The starting design is an antibody Fv modelled against plastocyanin from Mesorhizobium, with its heavy-chain loops resting on a patch made mostly of target loops.

Target sequence: MSAKIDRRLALQIGALALSAAAFGEKRAFADGKVTQIKVGKSADGSMGFDPKEVTITAGDTVEWSNETTFEHTVTPDADSTGKFEGTDSLKPKQKYSTTIKASADPIHYHCDFHPTMKGTIIVK

Starting design: VH: EVQLVQSGAEVKKPGESLKISCKGSGYNFTDSWIGWVRQMPGKGLEWMGIIFPKKSIIRYSPSFQGQVTISADKSISTAYLQWSSLKASDTAMYYCAREVFNDFVQPYFAYWGQGTLVTVSS VL: QSVLTQPPSVSGAPGQRVTISCTGSSSNIGAGVFVHWYQQLPGTAPKLLIYGNNNRPSGVPDRFSGSKSGTSASLAITGLQSEDEADYYCQSREEDFNIRVFGGGTKLTVL

Folding the sequences together gives this model.
Amino acid sequence: MSAKIDRRLALQIGALALSAAAFGEKRAFADGKVTQIKVGKSADGSMGFDPKEVTITAGDTVEWSNETTFEHTVTPDADSTGKFEGTDSLKPKQKYSTTIKASADPIHYHCDFHPTMKGTIIVK
Amino acid sequence: EVQLVQSGAEVKKPGESLKISCKGSGYNFTDSWIGWVRQMPGKGLEWMGIIFPKKSIIRYSPSFQGQVTISADKSISTAYLQWSSLKASDTAMYYCAREVFNDFVQPYFAYWGQGTLVTVSS
Amino acid sequence: QSVLTQPPSVSGAPGQRVTISCTGSSSNIGAGVFVHWYQQLPGTAPKLLIYGNNNRPSGVPDRFSGSKSGTSASLAITGLQSEDEADYYCQSREEDFNIRVFGGGTKLTVL
Repeated sequence: MSAKIDRRLALQIGALALSAAAFGEKRAFADGKVTQIKVGKSADGSMGFDPKEVTITAGDTVEWSNETTFEHTVTPDADSTGKFEGTDSLKPKQKYSTTIKASADPIHYHCDFHPTMKGTIIVK
Repeated sequence: EVQLVQSGAEVKKPGESLKISCKGSGYNFTDSWIGWVRQMPGKGLEWMGIIFPKKSIIRYSPSFQGQVTISADKSISTAYLQWSSLKASDTAMYYCAREVFNDFVQPYFAYWGQGTLVTVSS
Repeated sequence: QSVLTQPPSVSGAPGQRVTISCTGSSSNIGAGVFVHWYQQLPGTAPKLLIYGNNNRPSGVPDRFSGSKSGTSASLAITGLQSEDEADYYCQSREEDFNIRVFGGGTKLTVL
């Protein structure tokens, strides 16, 4: 299928955010929005995911950026196994991205190395 | 109470294999990094490597990469340090240590095993 | 040879103050990198003494203190006591590679 390239997409190019409208099953490009989560220090100096909770649309991409000098993981909680793969190694200055599909329940995740670091993804 | 209990002293000959152990109790073993530290006779502390047992994530010091094997058995809360072929220069005290985290600082070795003396001589 | 340099020995009389330096570079004692200190009494395992540059764990007397400035750290011991005779090690990390690094150690003698 020669692509009708614009506006109707799967993500084929680097992770630039695009606004998406809901469309039929056929697409030439991914057109999900990219939601940014920083792994960093909050105002009180503790490490965390910022924002701690994000609300996205199914098909959007979530990107974690490690702004700390610590290695982290992005690990789905037990109740969210299979909602996304996660990463076992997010080194300083590294990024991890994944596309998030529909989910009726909130998606919970954490860092394995720092168990008090927790986050939530809500899919509309 | 957190405890790290290491296996007993070893007297070995060059070329022999060896696996020493560090059993952790009083905490969730799989949720902490366990490191290994060498101290040669009369010398300082040398970090050899570290394991996160939950996912079997292992990091080696460049000086020890390929020289030893670090592993863990989660079912018995035990970390291991292993040589396939000992050398006389492996004679040292070996410590295991549990790294703990703090939300504000990099992890630090808060709990130490008693040490395992390994003597390698012909 | 350690990438964190400590004096091989220091000494002091009971009641005096001593300091132990730990000198590194921006790659191991730079901005955002923390220094920890361990005490090793003769014939014993190391024990955590100071973490995160200047924090004392429970049970460590307030006569032990730590500081960090630039690419160097310092451990200060006031009111020196005979039981402080031990080896002292600083520890940090190389940024980006998650490699833990110990200083060469300092033998404290109490005269």

All structures here are computed, not measured, as is every verdict on whether a mutation helps, harms or maintains binding. Binder residues carry H: or L: for the heavy or light chain, and unprefixed residues belong to the target. Numbering runs sequentially along each chain.

H:Trp33, H:Phe52 and H:Ile57 gather around Phe113, while H:Lys54, H:Lys55 and H:Arg59 meet the acidic Asp112, Asp88 and Glu71. CDR-H3 covers Gly45 to Met47, Thr69, Phe70 and His114 to Thr116. This design is the first reference, meaning the best so far, against which a round is judged.

## Round 1: H:59 and H:103

Threonine goes in place of H:Arg59, which pairs with Glu71, and phenylalanine in place of H:Asp103, which touches Ser46 and hydrogen-bonds to Thr116 and the Met47 backbone. The pair is predicted to be severely damaging. No reliable pose emerges, though losing a salt bridge and a polar side-chain bond is a plausible cause.

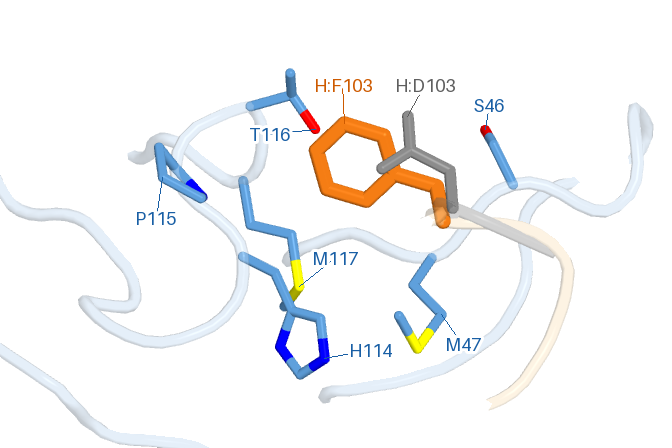
Phenylalanine (orange) in place of H:Asp103 (gray) is overlaid on the reference pose, near target residues Ser46, Met47 and Thr116 (blue). The close-ups each come from a single predicted structure, whose polar contacts are dashed; some don't hold up in repeat predictions, and the text doesn't count them.

## Round 2: H:52 and H:101

This variant has asparagine in place of H:Phe52, which lies against Asp112 and Phe113, and tryptophan in place of H:Phe101, which meets His114 and Pro115. It is predicted to be very damaging, and its placement is uncertain. Lost aromatic packing or crowding by the larger ring could be responsible.

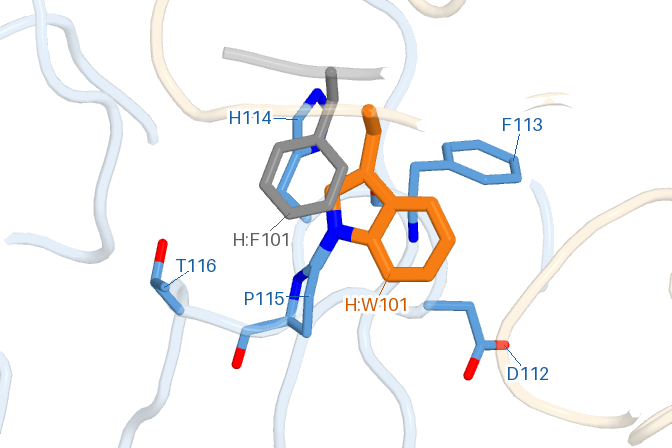
Tryptophan in place of H:Phe101 is shown with target residues Asp112 to Thr116.

## Round 3: H:55 and H:106

H:Lys55 bonds to Thr75 and bridges Asp88 and Asp112, while H:Gln106 bonds to Thr69 and leans on Phe70. Serine in place of H:Lys55, with tyrosine in place of H:Gln106, is predicted to be highly damaging. The new contacts cannot be trusted, but short, neutral serine cannot form salt bridges, and tyrosine may fit poorly.

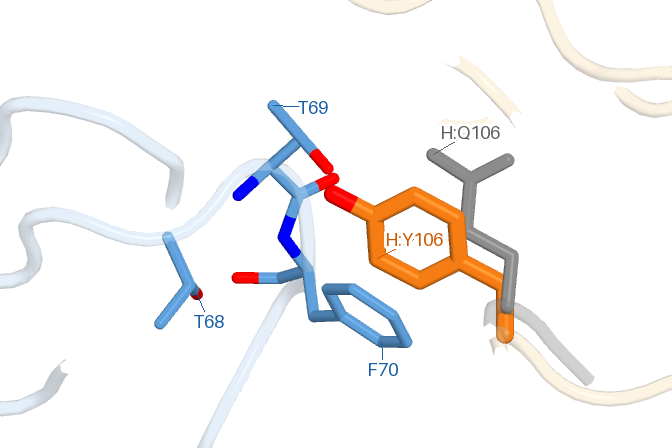
Tyrosine in place of H:Gln106 is overlaid on the reference pose beside Thr68, Thr69 and Phe70.

## Round 4: H:52 and L:32

Asparagine in place of H:Phe52, the neighbor of Phe113, now comes with asparagine in place of L:Gly32, which has no lasting target contact. The combination is predicted to be severely damaging and yields no dependable pose. The mutation shared with round 2 casts suspicion on losing the ring, although neither round isolates it.

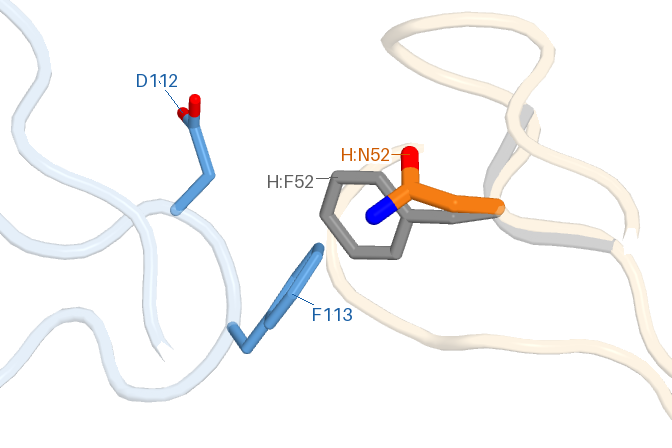
Asparagine in place of H:Phe52 is overlaid on the reference pose with Asp112 and Phe113.

## Round 5: H:52 and H:104

The mutations are tyrosine in place of H:Phe52, beside Asp112 and Phe113, and glycine in place of H:Phe104, which covers Gly45 and Ser46. Together they are predicted to be very damaging, leaving the complex poorly defined. The added hydroxyl may lack room, or glycine may cost packing and loosen CDR-H3.

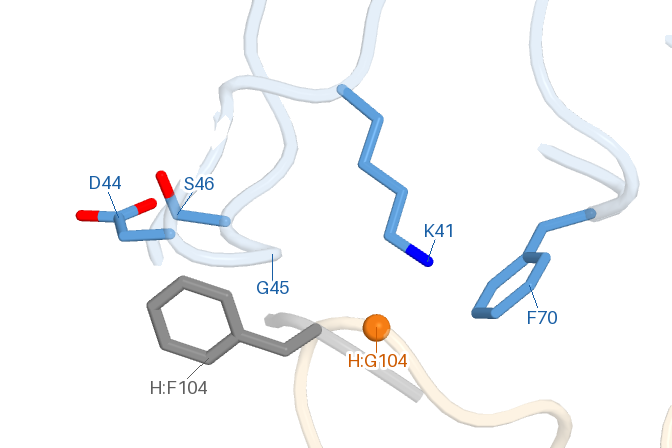
Glycine in place of H:Phe104 is shown with Lys41, Asp44, Gly45, Ser46 and Phe70.

## Round 6: H:55 and H:107

Tyrosine stands in place of H:Lys55, the partner of Thr75, Asp88 and Asp112, and methionine in place of H:Pro107, which rests on Phe70. The result is predicted to be highly damaging, with no convincing pose. As in round 3, a positive charge between two acids disappears, which may explain part of the loss.

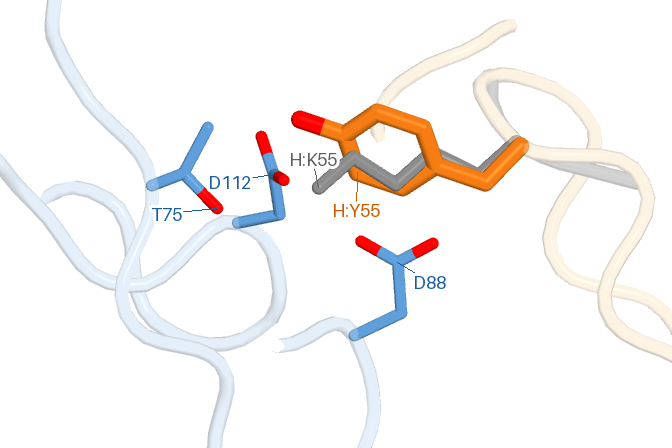
Tyrosine in place of H:Lys55 is overlaid on the reference pose among Thr75, Asp88 and Asp112.

## Round 7: H:54 and L:34

This round puts isoleucine in place of H:Lys54, which forms a salt bridge with Asp112, and proline in place of L:Phe34, which makes no consistent target contact. It is predicted to be severely damaging. The binding geometry is unresolved, so the lost charge and a proline-distorted CDR-L1 both remain possible causes.

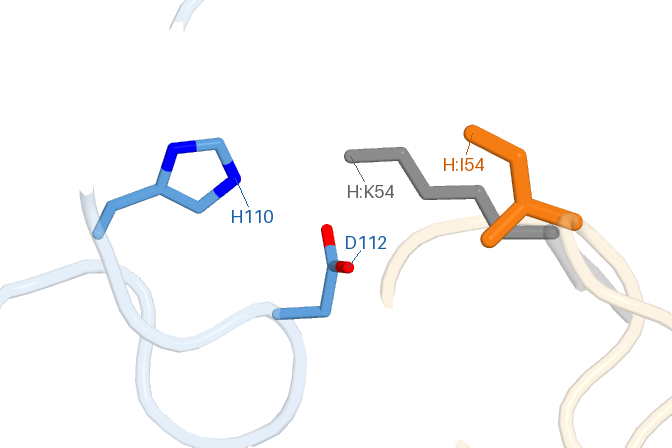
Isoleucine in place of H:Lys54 is overlaid on the reference pose near His110 and Asp112.

## Round 8: H:55 and H:106

Arginine goes in place of H:Lys55, among Thr75, Asp88 and Asp112, and glutamate in place of H:Gln106, against Thr69 and Phe70. The pair is predicted to be advantageous, and the variant becomes the reference.

H:Arg55 keeps the lysine's contacts, while H:Glu106 keeps the Thr69 bond but not the Phe70 packing. L:Val33 now touches Thr69, and L:Arg93 bonds to the Thr69 backbone and lies against Phe70. This added light-chain involvement may underlie the gain, which cannot be assigned to either mutation alone.

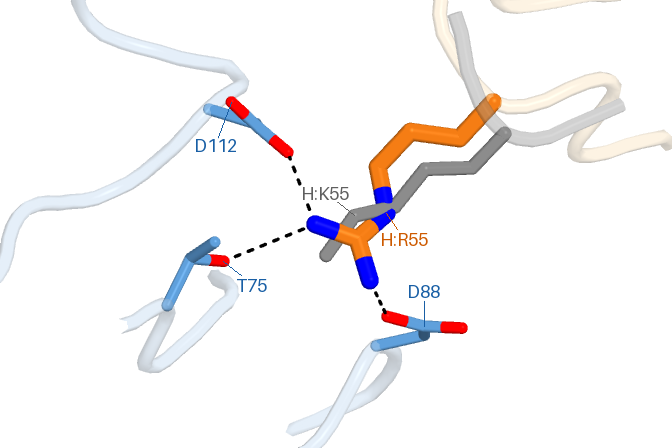
Arginine in place of H:Lys55 is shown with Thr75, Asp88 and Asp112.

## Round 9: H:107 and L:95

Alanine is tried in place of both H:Pro107, which contacts Phe70, and L:Glu95, which pairs with Lys93. The changes are predicted to be tolerated, with essentially unchanged standing, so the reference stays. H:Ala107 still meets Phe70, L:Ala95 touches Thr69, and L:Asp96 takes over the Lys93 salt bridge, probably compensating for the missing acid.

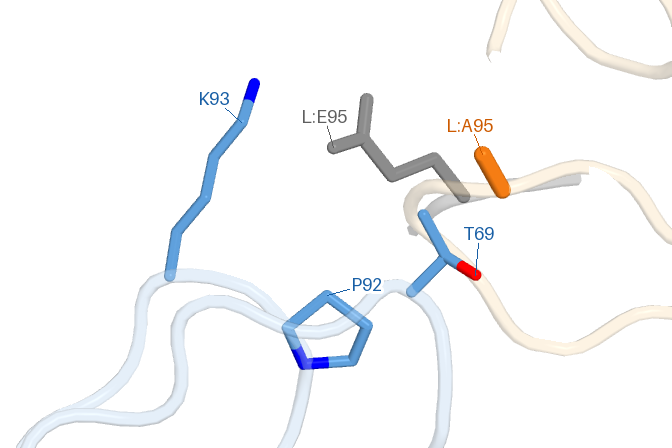
Alanine in place of L:Glu95 is shown with Thr69, Pro92 and Lys93.

## Round 10: H:55 and H:101

Lysine returns in place of H:Arg55, by Thr75, Asp88 and Asp112, with tyrosine in place of H:Phe101, which at this point touches only His114. This variant is predicted to be advantageous and is the new reference.

H:Lys55 retains the hydrogen bond and salt bridges and also lies against Asp88. H:Tyr101 reaches both His114 and Pro115. Closer packing at either site may account for the improvement.

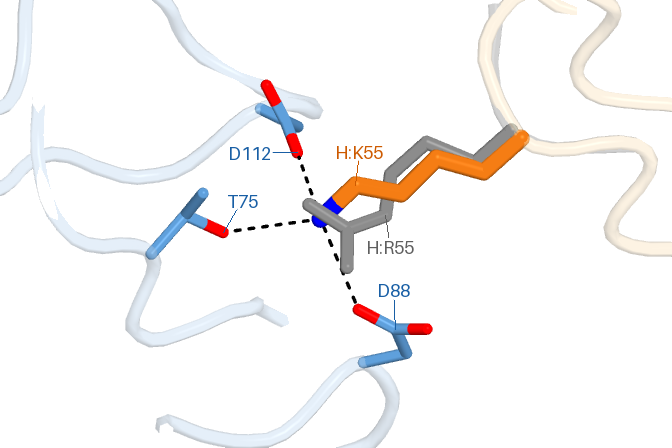
Lysine in place of H:Arg55 is shown with Thr75, Asp88 and Asp112.

## Round 11: H:104 and H:106

Tryptophan goes in place of H:Phe104, over Gly45 and Ser46, and proline in place of H:Glu106, which bonds to Thr69 and, in this reference, touches Phe70. The outcome is predicted to be very damaging.

H:Trp104 spreads across Gly40, Lys41, Ser46 and Met47 and bonds to the Gly45 backbone, while H:Pro106 keeps only Phe70. H:Asp103 loses its bonds to Met47 and Thr116, and L:Val33 leaves Thr69. The broader packing apparently cannot make up for the lost hydrogen bonds.

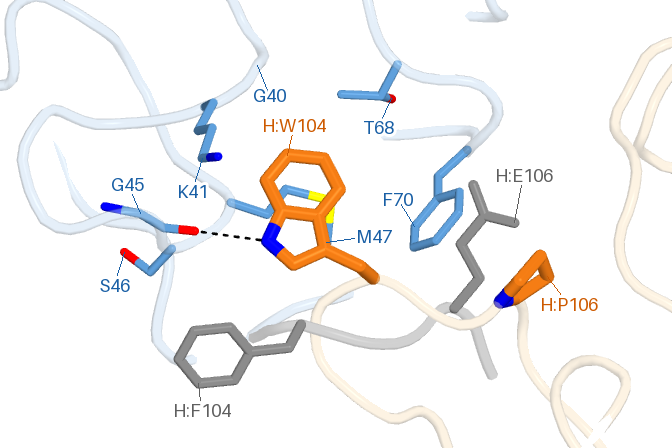
Tryptophan in place of H:Phe104 and proline in place of H:Glu106 are shown with Gly40, Lys41, Gly45 to Met47 and Phe70.

## Round 12: H:101 and H:106

The variant carries phenylalanine in place of H:Tyr101, against His114 and Pro115, and alanine in place of H:Glu106, against Thr69 and Phe70. It is predicted to be severely damaging and has no reliable pose. Only H:Ala106 separates this sequence from the starting design, which suggests that a side chain able to bond to Thr69 matters.

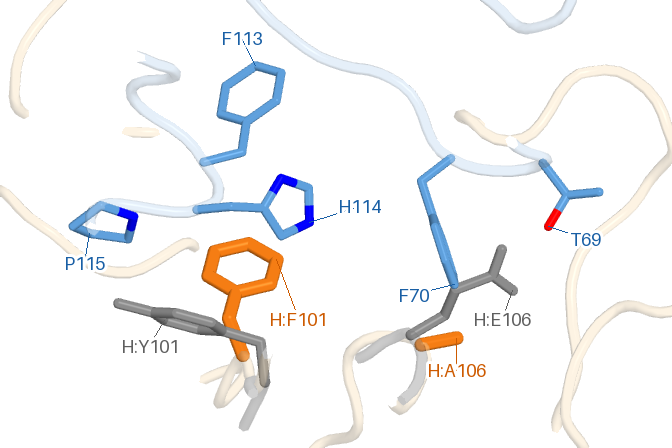
Phenylalanine in place of H:Tyr101 and alanine in place of H:Glu106 are shown with Thr69, Phe70 and Phe113 to Pro115.

## Round 13: H:31 and H:104

Glutamate in place of H:Asp31, which has no stable target contact, accompanies glycine in place of H:Phe104, the ring over Gly45 and Ser46. The pair is predicted to be damaging.

H:Glu31 stays uninvolved, and H:Gly104 only grazes Gly45 and Ser46. H:Asp103 loses its Met47 bond, H:Tyr101 leaves Pro115, and L:Val33 leaves Thr69. The ring may therefore help seat the whole loop.

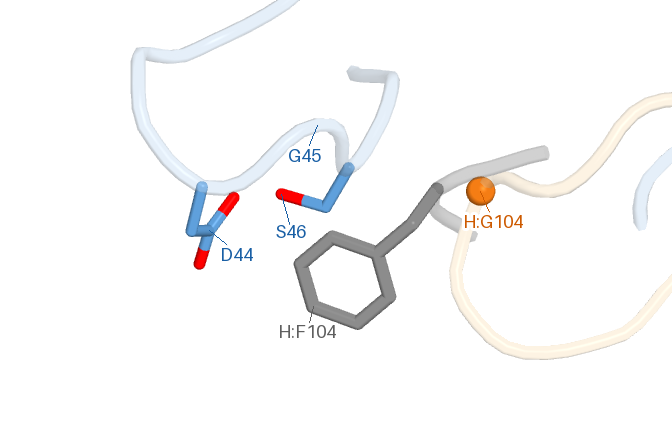
Glycine in place of H:Phe104 is shown with Asp44, Gly45 and Ser46.

## Round 14: L:96 and L:97

Leucine goes in place of L:Asp96, which brushes Lys91 and Pro92, and glutamate in place of L:Phe97, which skims Lys91. The mutations are predicted to be advantageous, and both are kept.

Both positions remain peripheral, with L:Leu96 also grazing Lys93. L:Glu95 gains contact with Thr69 as L:Val33 loses it. An acid near Lys91 might help, but these faint contacts do not clearly explain the gain.

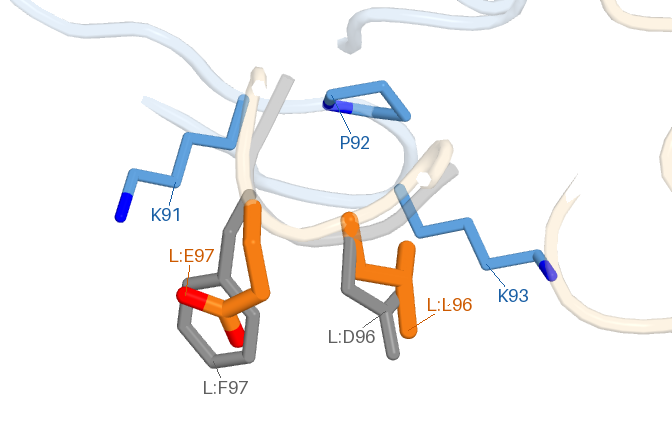
Leucine in place of L:Asp96 and glutamate in place of L:Phe97 are shown with Lys91, Pro92 and Lys93.

## The resulting design

The best design overall comes from round 14: VH: EVQLVQSGAEVKKPGESLKISCKGSGYNFTDSWIGWVRQMPGKGLEWMGIIFPKKSIIRYSPSFQGQVTISADKSISTAYLQWSSLKASDTAMYYCAREVYNDFVEPYFAYWGQGTLVTVSS VL: QSVLTQPPSVSGAPGQRVTISCTGSSSNIGAGVFVHWYQQLPGTAPKLLIYGNNNRPSGVPDRFSGSKSGTSASLAITGLQSEDEADYYCQSREELENIRVFGGGTKLTVL

It differs from the start by H:Tyr101, H:Glu106, L:Leu96 and L:Glu97 and is predicted to be far better. Its modelled interface is moderately confident and includes hydrogen bonds from H:Tyr101 to Thr116 and from L:Asn98 to Glu71.

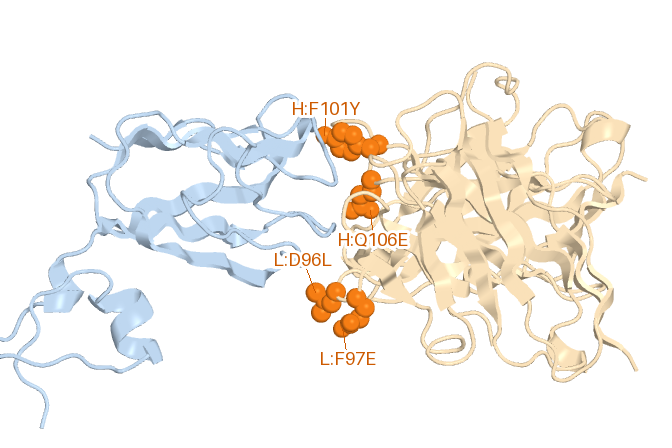
The whole final complex has the target in pale blue, the binder in pale orange, and side chains that differ from the start as orange spheres.

Because the mutations come in pairs, preferences at single positions are inferences. The predictions favor hydrophobic H:Trp33, H:Phe52 and H:Ile57 around Phe113, with positive side chains at H:54, H:55 and H:59 facing the target's acids. In CDR-H3 they favor tyrosine at H:101, aspartate at H:103, phenylalanine at H:104, a hydrogen-bonding residue such as glutamate at H:106, and compact proline or alanine at H:107. The favored light chain sets L:Arg93 against Thr69 and Phe70, with an acid near Lys93. The predictions argue against neutralizing the CDR-H2 charges, removing the rings at H:52 or H:104, and trading CDR-H3 hydrogen bonds for bulk.